Interface changes in a nanobody modelled against a FeoA-like domain

The starting design is a nanobody that lies across the strands and adjoining loops of its target, a ferrous iron transporter FeoA-like domain-containing protein. All structures and outcomes here are computed, and none has been tested experimentally.

Target sequence: MFITEMKEGQGGTIVSVLGGRMAVKRLADLGLTPGTQFKVLRKIRPYGPIEIEARGSNIVLGRGIALKIQIETK

Starting design: QVQLQESGGGLVQPGGSLRLSCAASGFTSSINVMRWYRQAPGEEREFVAFIILSSGRINYADSVKGRFTISRDNGKNTLYLQMNSLKPEDTAVYFCVAGDSNFRESWGQGTQVTVSS

Backbone model:
Amino acid sequence: MFITEMKEGQGGTIVSVLGGRMAVKRLADLGLTPGTQFKVLRKIRPYGPIEIEARGSNIVLGRGIALKIQIETK
Amino acid sequence: QVQLQESGGGLVQPGGSLRLSCAASGFTSSINVMRWYRQAPGEEREFVAFIILSSGRINYADSVKGRFTISRDNGKNTLYLQMNSLKPEDTAVYFCVAGDSNFRESWGQGTQVTVSS
């Protein structure tokens, strides 16, 4: 399941990051690594950015990077 | 809230094995996920492995797949990392990390693993 398939208010855990070393590095710099827990705060529009809360911060993920994040829902 | 203590690090030759342990204490019933990270000198921390406690889901970094195995002992609140076929590139300080139901993280102090002939 990808993070883009989650609903607002749902929590989950990052399982893997697709897209190779660059995508892994970009997300790691935001504190988003495999095993990180998060909650979906907002989905502004269909196929648009996703705002999450993780590690005490709010992070806005563009759709391109969000499509690379596999998750397990809680 | 949760305290973590790593152990089992040391000096080994290439091709050798080590088993790391992480003993959890405090509010251990609130732990949802446990992870191993490592940091080599002059490098950023790198994800190694995780286990989601409720589902039993496990995953590994590509660099350690097939060589490392994460496991746990529910009765003793201990997380393990079995490291086989060790390489010089595995030399790092290894950290145990626990995430709780309120998304708070607890980190251990780390244990040194050195792989050198």

Numbering is sequential along each chain and follows no antibody scheme. The binder's CDR2 covers target T13, V15 and E72, while CDR1 and CDR3 converge on the strand from G35 to K39. Its framework meets target T33 and P34, and its E44 pairs with target K25 near the like-charged D29. Every change is to the binder.

1. With I52H+D100H, predicted affinity stays about the same, and the starting design is kept. In CDR2, H52 rests against target T13 and E72 as isoleucine does. In CDR3, position 100 still hydrogen-bonds to target Q37 through its backbone, which may explain its tolerance. Elsewhere, added framework and CDR2 packing accompanies losses that include binder S55's hydrogen bond to target E72.

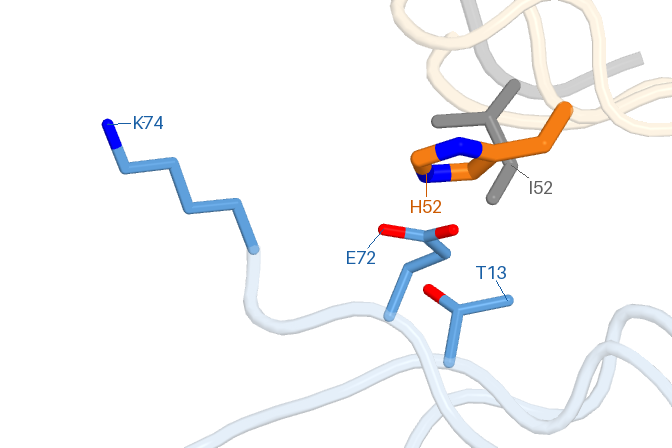
I52H beside target T13, E72 and K74, with the old side chain gray, the new one orange and target residues blue. Only one of the repeated predictions is pictured each time, with dashes for its possible hydrogen bonds; a bond that most other predictions lack is treated as absent in the text.

2. The binder bearing R35K+F103W is predicted to underperform the best design so far, and has no reliable placement. Originally, CDR1's R35 lies against target G35 and hydrogen-bonds to T36, while CDR3's F103 covers target Q37, F38 and K39. Lysine may lack the reach, or tryptophan may be too bulky.

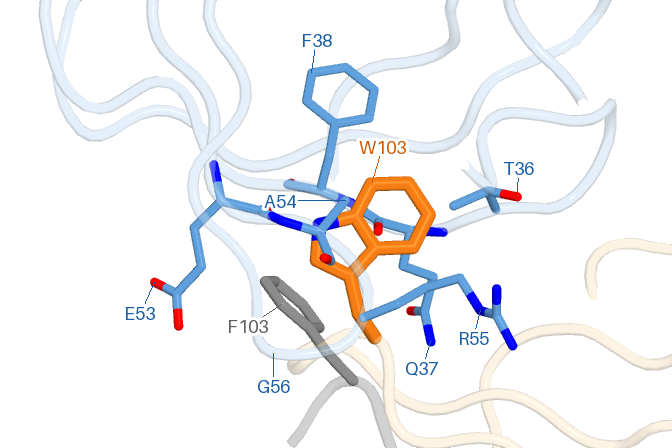
F103W, laid onto the earlier pose, near target Q37, F38 and R55.

3. After F50Y+G99D, modelled binding falls sharply, and the complex is uncertain. CDR2's F50 sits against target V15, P34 and G35, and CDR3's G99 only grazes target Q37. Aspartate adds charge and bulk where there may be little room, though its effect cannot be separated from the tyrosine's.

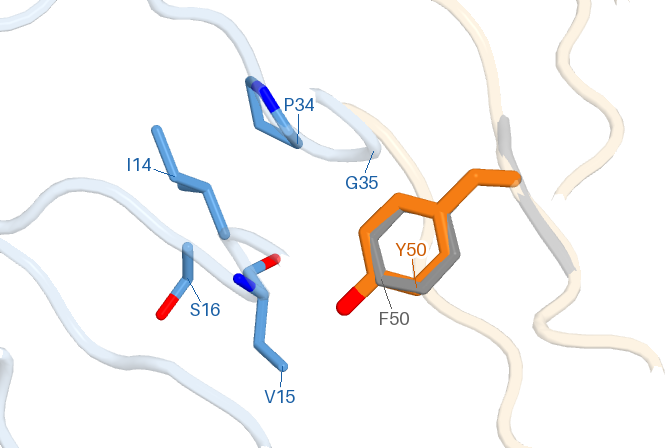
F50Y, laid onto the earlier pose, near target V15, P34 and G35.

4. R57K+N59D, both in CDR2, is a large predicted regression with no dependable pose. Binder R57 lies along target V15 and forms a salt bridge with E72, while binder N59 hydrogen-bonds to the V15 backbone. Lysine keeps the charge without arginine's broad guanidinium group, and aspartate gives up asparagine's hydrogen-bond donor.

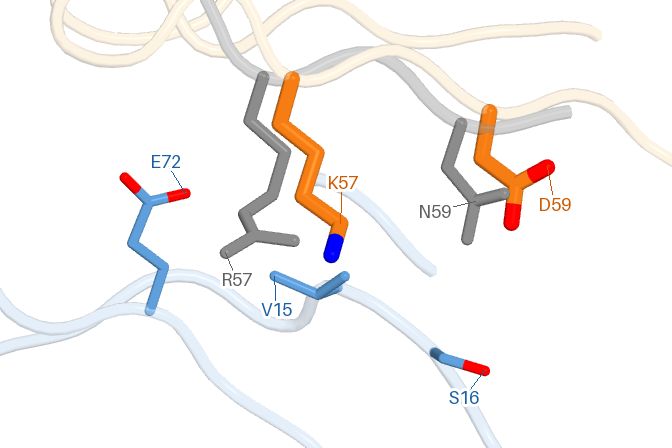
R57K+N59D beside target V15, S16 and E72.

5. I52V+R57M greatly weakens the predicted interaction, leaving the binder's position unresolved. Valine shortens the side chain that meets target T13 and E72, and methionine cannot form a salt bridge with E72. Either could loosen CDR2.

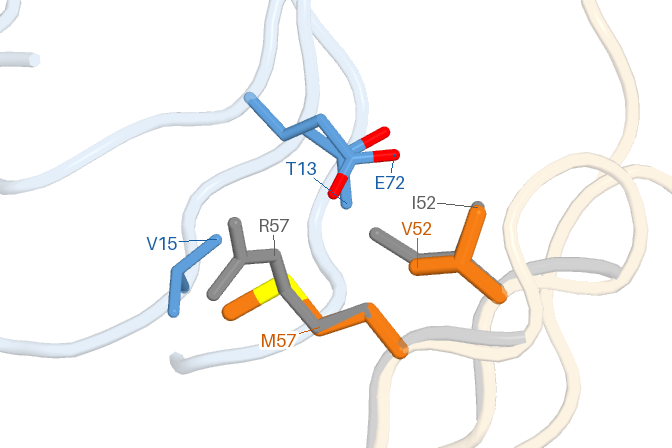
I52V+R57M, laid onto the earlier pose, near target T13, V15 and E72.

6. R57F+N59M is likely to be very detrimental to binding, and yields no trustworthy complex. Both new side chains could in principle cover target V15, but neither reproduces the polar bonds to its backbone and to E72. Hydrophobic surface alone seems insufficient here.

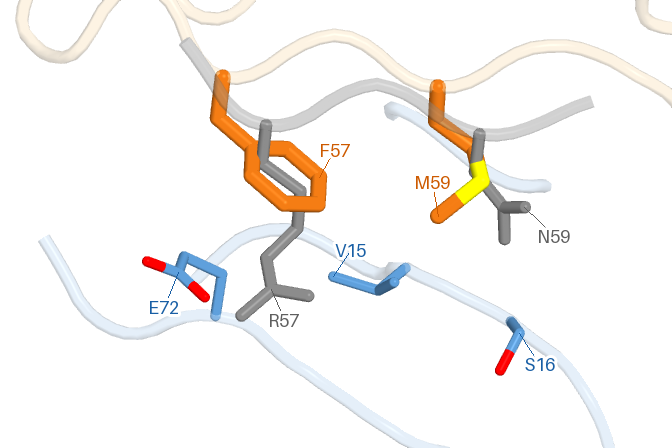
R57F+N59M beside target V15, S16 and E72.

7. With F103Y+E105S in CDR3, affinity will probably decrease, and the pose is uncertain. Tyrosine retains the ring that covers target Q37 to K39, whereas serine lacks the length and charge with which binder E105 pairs with target R55. That lost salt bridge is a plausible cause.

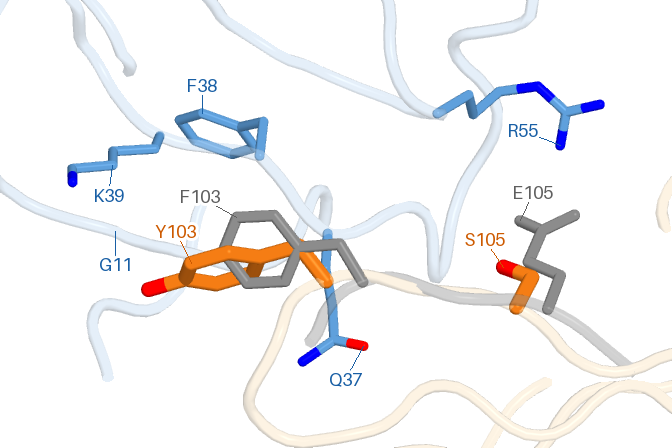
F103Y+E105S beside target Q37, F38, K39 and R55.

8. The binder bearing F50Y+I52V is predicted to fall far short of the best design so far, without a settled pose. It adds a hydroxyl near target V15 and trims the side chain against T13 and E72. Each change has already appeared in a poor candidate, so neither can be singled out.

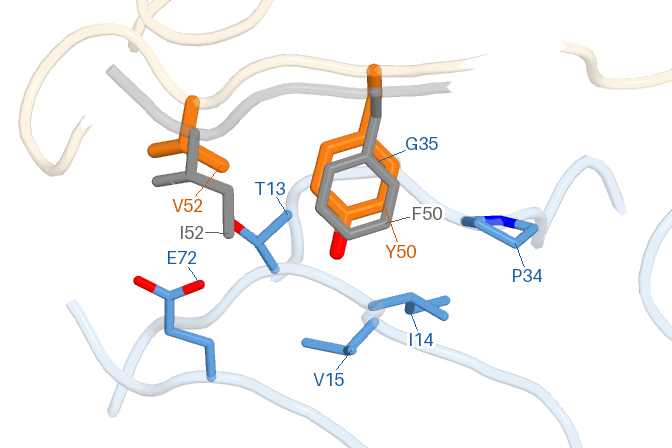
F50Y+I52V beside target T13, V15, P34 and E72.

9. Under V33T+R57Y, computed binding drops steeply, and no clear arrangement emerges. Threonine makes CDR1's contact with target Q37 more polar, and tyrosine removes the charge facing target E72. The recurring losses when binder R57 is replaced suggest that arginine matters.

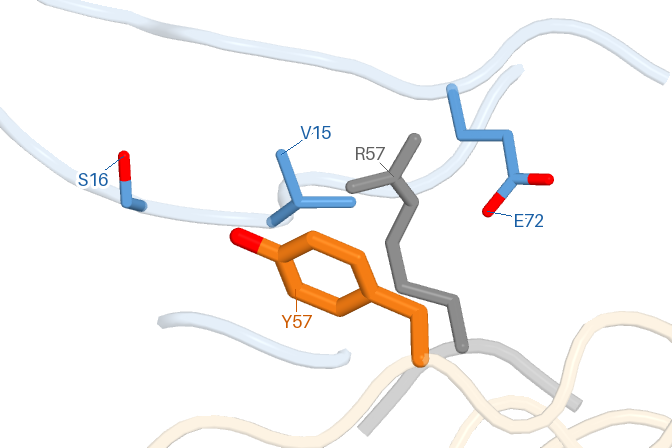
R57Y beside target V15, S16 and E72.

10. N32D+S101W is a predicted improvement and becomes the best design so far. In CDR3, S101 has no lasting contact, whereas W101 spreads over target G11, G12, Q37 and K74. In CDR1, D32 merely brushes Q37, to which asparagine hydrogen-bonds, and binder F103 also reaches target E53. The added aromatic surface may outweigh the lost bond, although the changes are not tested separately.

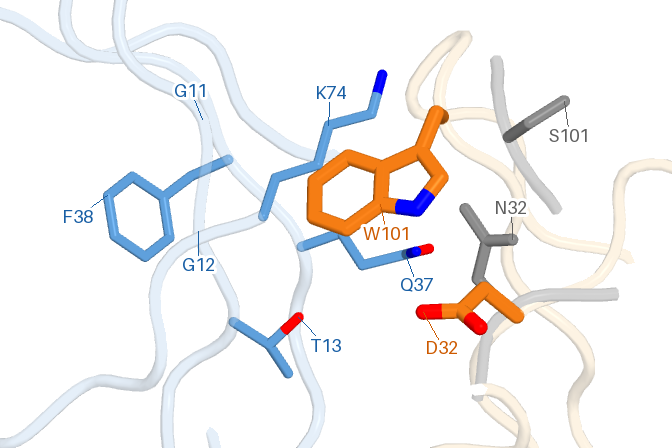
N32D+S101W beside target G11, G12, Q37 and K74.

11. S54R+F103Y strengthens the predicted interaction, and both changes are carried forward. Serine makes no steady contact, but CDR2's R54 forms a salt bridge with target E72, hydrogen-bonds to the T73 backbone and lies against K74, suggesting that a long cation suits this site. Binder Y103 still covers target Q37 to K39 and exchanges E53 for K74. Binder W101 leaves target G11, G12 and Q37 but bonds to the K74 backbone, while binder D32 gains a hydrogen bond to Q37.

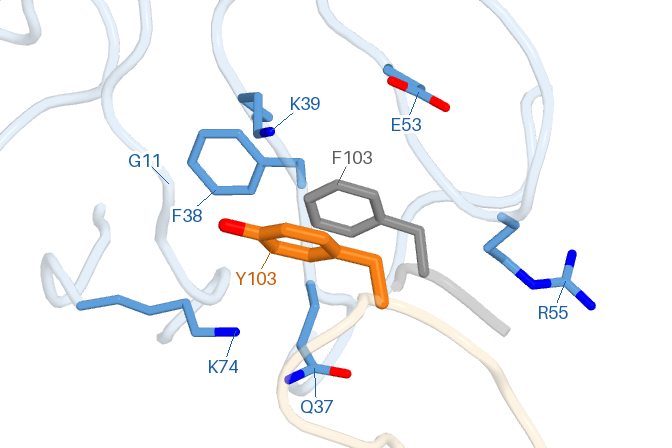
F103Y beside target Q37, F38, K39 and K74.

12. I52V+G99R is expected to be highly detrimental, and the binder cannot be placed reliably. Valine again offers less to target T13 and E72. Arginine may crowd target Q37 where glycine takes almost no space.

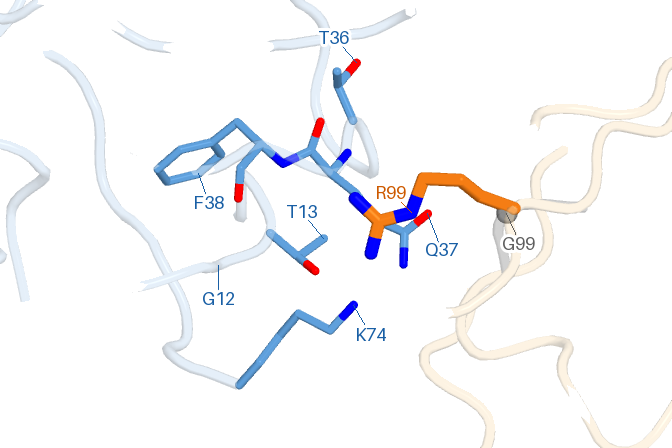
G99R, laid onto the earlier pose, near target T36, Q37 and F38.

13. With S55M+G99F, affinity will probably decrease greatly, and the pose is again unresolved. Methionine lacks the hydroxyl through which CDR2's S55 bonds to target E72. Acidic, basic and aromatic replacements of binder G99 have now all accompanied large losses, consistent with a need for glycine's smallness or flexibility.

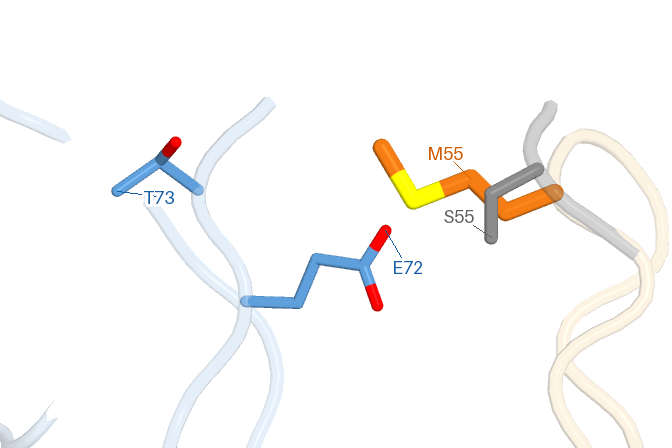
S55M beside target E72 and T73.

14. The binder bearing M34E+F50Y is predicted to outperform the best design so far and replaces it. Y50 preserves the packing on target V15, P34 and G35 and adds a hydrogen bond to the V15 backbone. CDR1 position 34 has no persistent target contact before or after, so contacts do not explain its role. Tyrosine's poor showing in candidates 3 and 8 may reflect its partner changes or the earlier background.

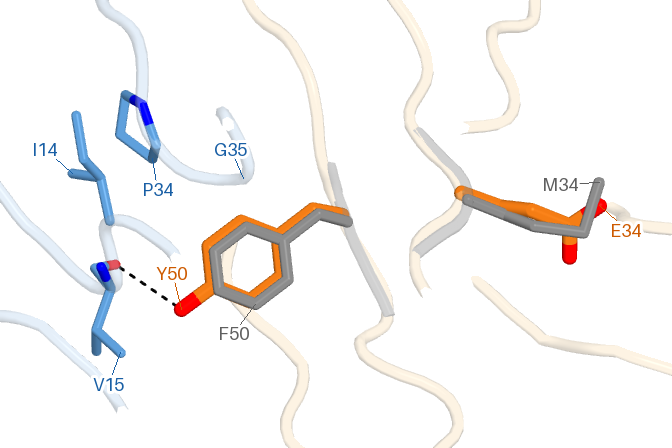
M34E+F50Y, with target I14, V15, P34 and G35.

15. After I52R+R57M, modelled binding declines sharply. Binder R52 forms a salt bridge with target E72 but leaves T13, while M57 keeps V15 and loses E72. Binder R35 and Y50 also lose their hydrogen bonds to target T36 and V15. Moving the charge apparently fails to preserve the surrounding fit.

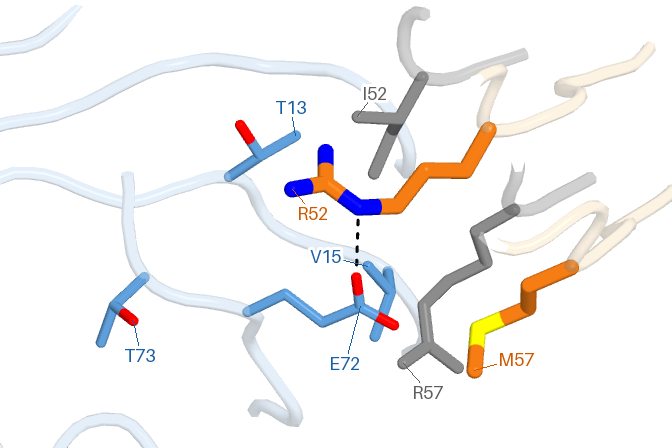
I52R+R57M beside target T13, V15 and E72.

16. R35Y+S55G is a large predicted regression with no credible pose. A rigid ring replaces the arginine that reaches target G35 and T36, and glycine removes the hydroxyl bonded to target E72. Both positions also feature in earlier losses, always alongside another change.

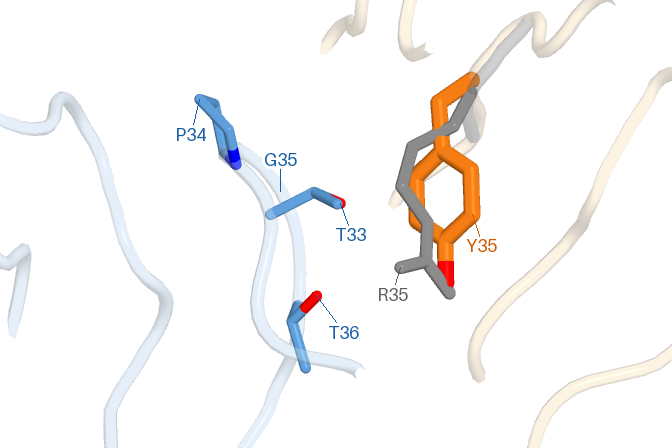
R35Y, laid onto the earlier pose, near target P34, G35 and T36.

17. Y50F+Y103F weakens the predicted interaction and is not retained. Both rings keep their packing, and F103 even adds target G11, but F50 cannot hydrogen-bond to the target's V15 backbone. That bond is the likeliest explanation, though both hydroxyls are removed together.

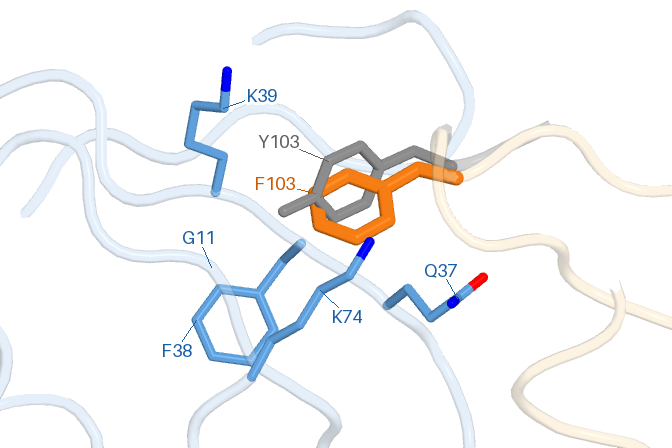
Y103F beside target G11, Q37, F38, K39 and K74.

The best design overall is candidate 14, carrying N32D+M34E+F50Y+S54R+S101W+F103Y. It is predicted to bind far better than the start, with a confidently modelled interface in which binder D32 also forms a salt bridge with target K74.

Final design: QVQLQESGGGLVQPGGSLRLSCAASGFTSSIDVERWYRQAPGEEREFVAYIILRSGRINYADSVKGRFTISRDNGKNTLYLQMNSLKPEDTAVYFCVAGDWNYRESWGQGTQVTVSS

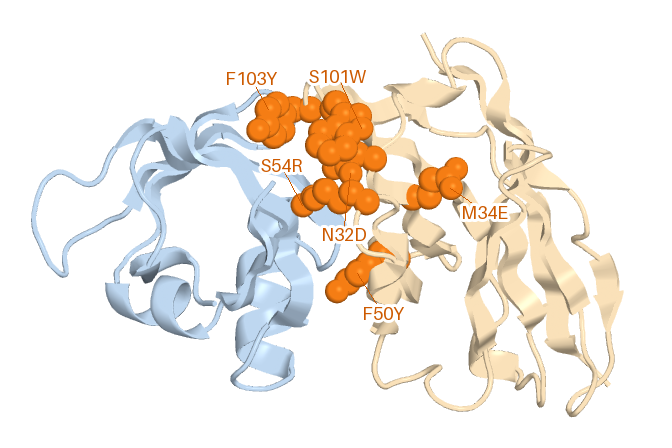
The final complex, with the target pale blue, the binder pale orange and side chains that differ from the start as orange spheres.

The predictions favor a binder that surrounds target E72 with arginines at 54 and 57 and a serine at 55, while isoleucine at 52 covers target T13. Histidine at 52 appears tolerable in the starting design. The patch at target V15, P34 and G35 suits tyrosine at binder 50, which combines packing with a backbone hydrogen bond. Target Q37 to K39 and K74 favor aromatic residues at binder 101 and 103, with aspartate at 32. Binder R35 and E105 are best kept for target T36 and R55, as are the framework contacts with target T33 and P34. The predictions argue against enlarging binder G99, shortening I52, or replacing R35, S55 or R57, although each of these lessons rests on paired changes.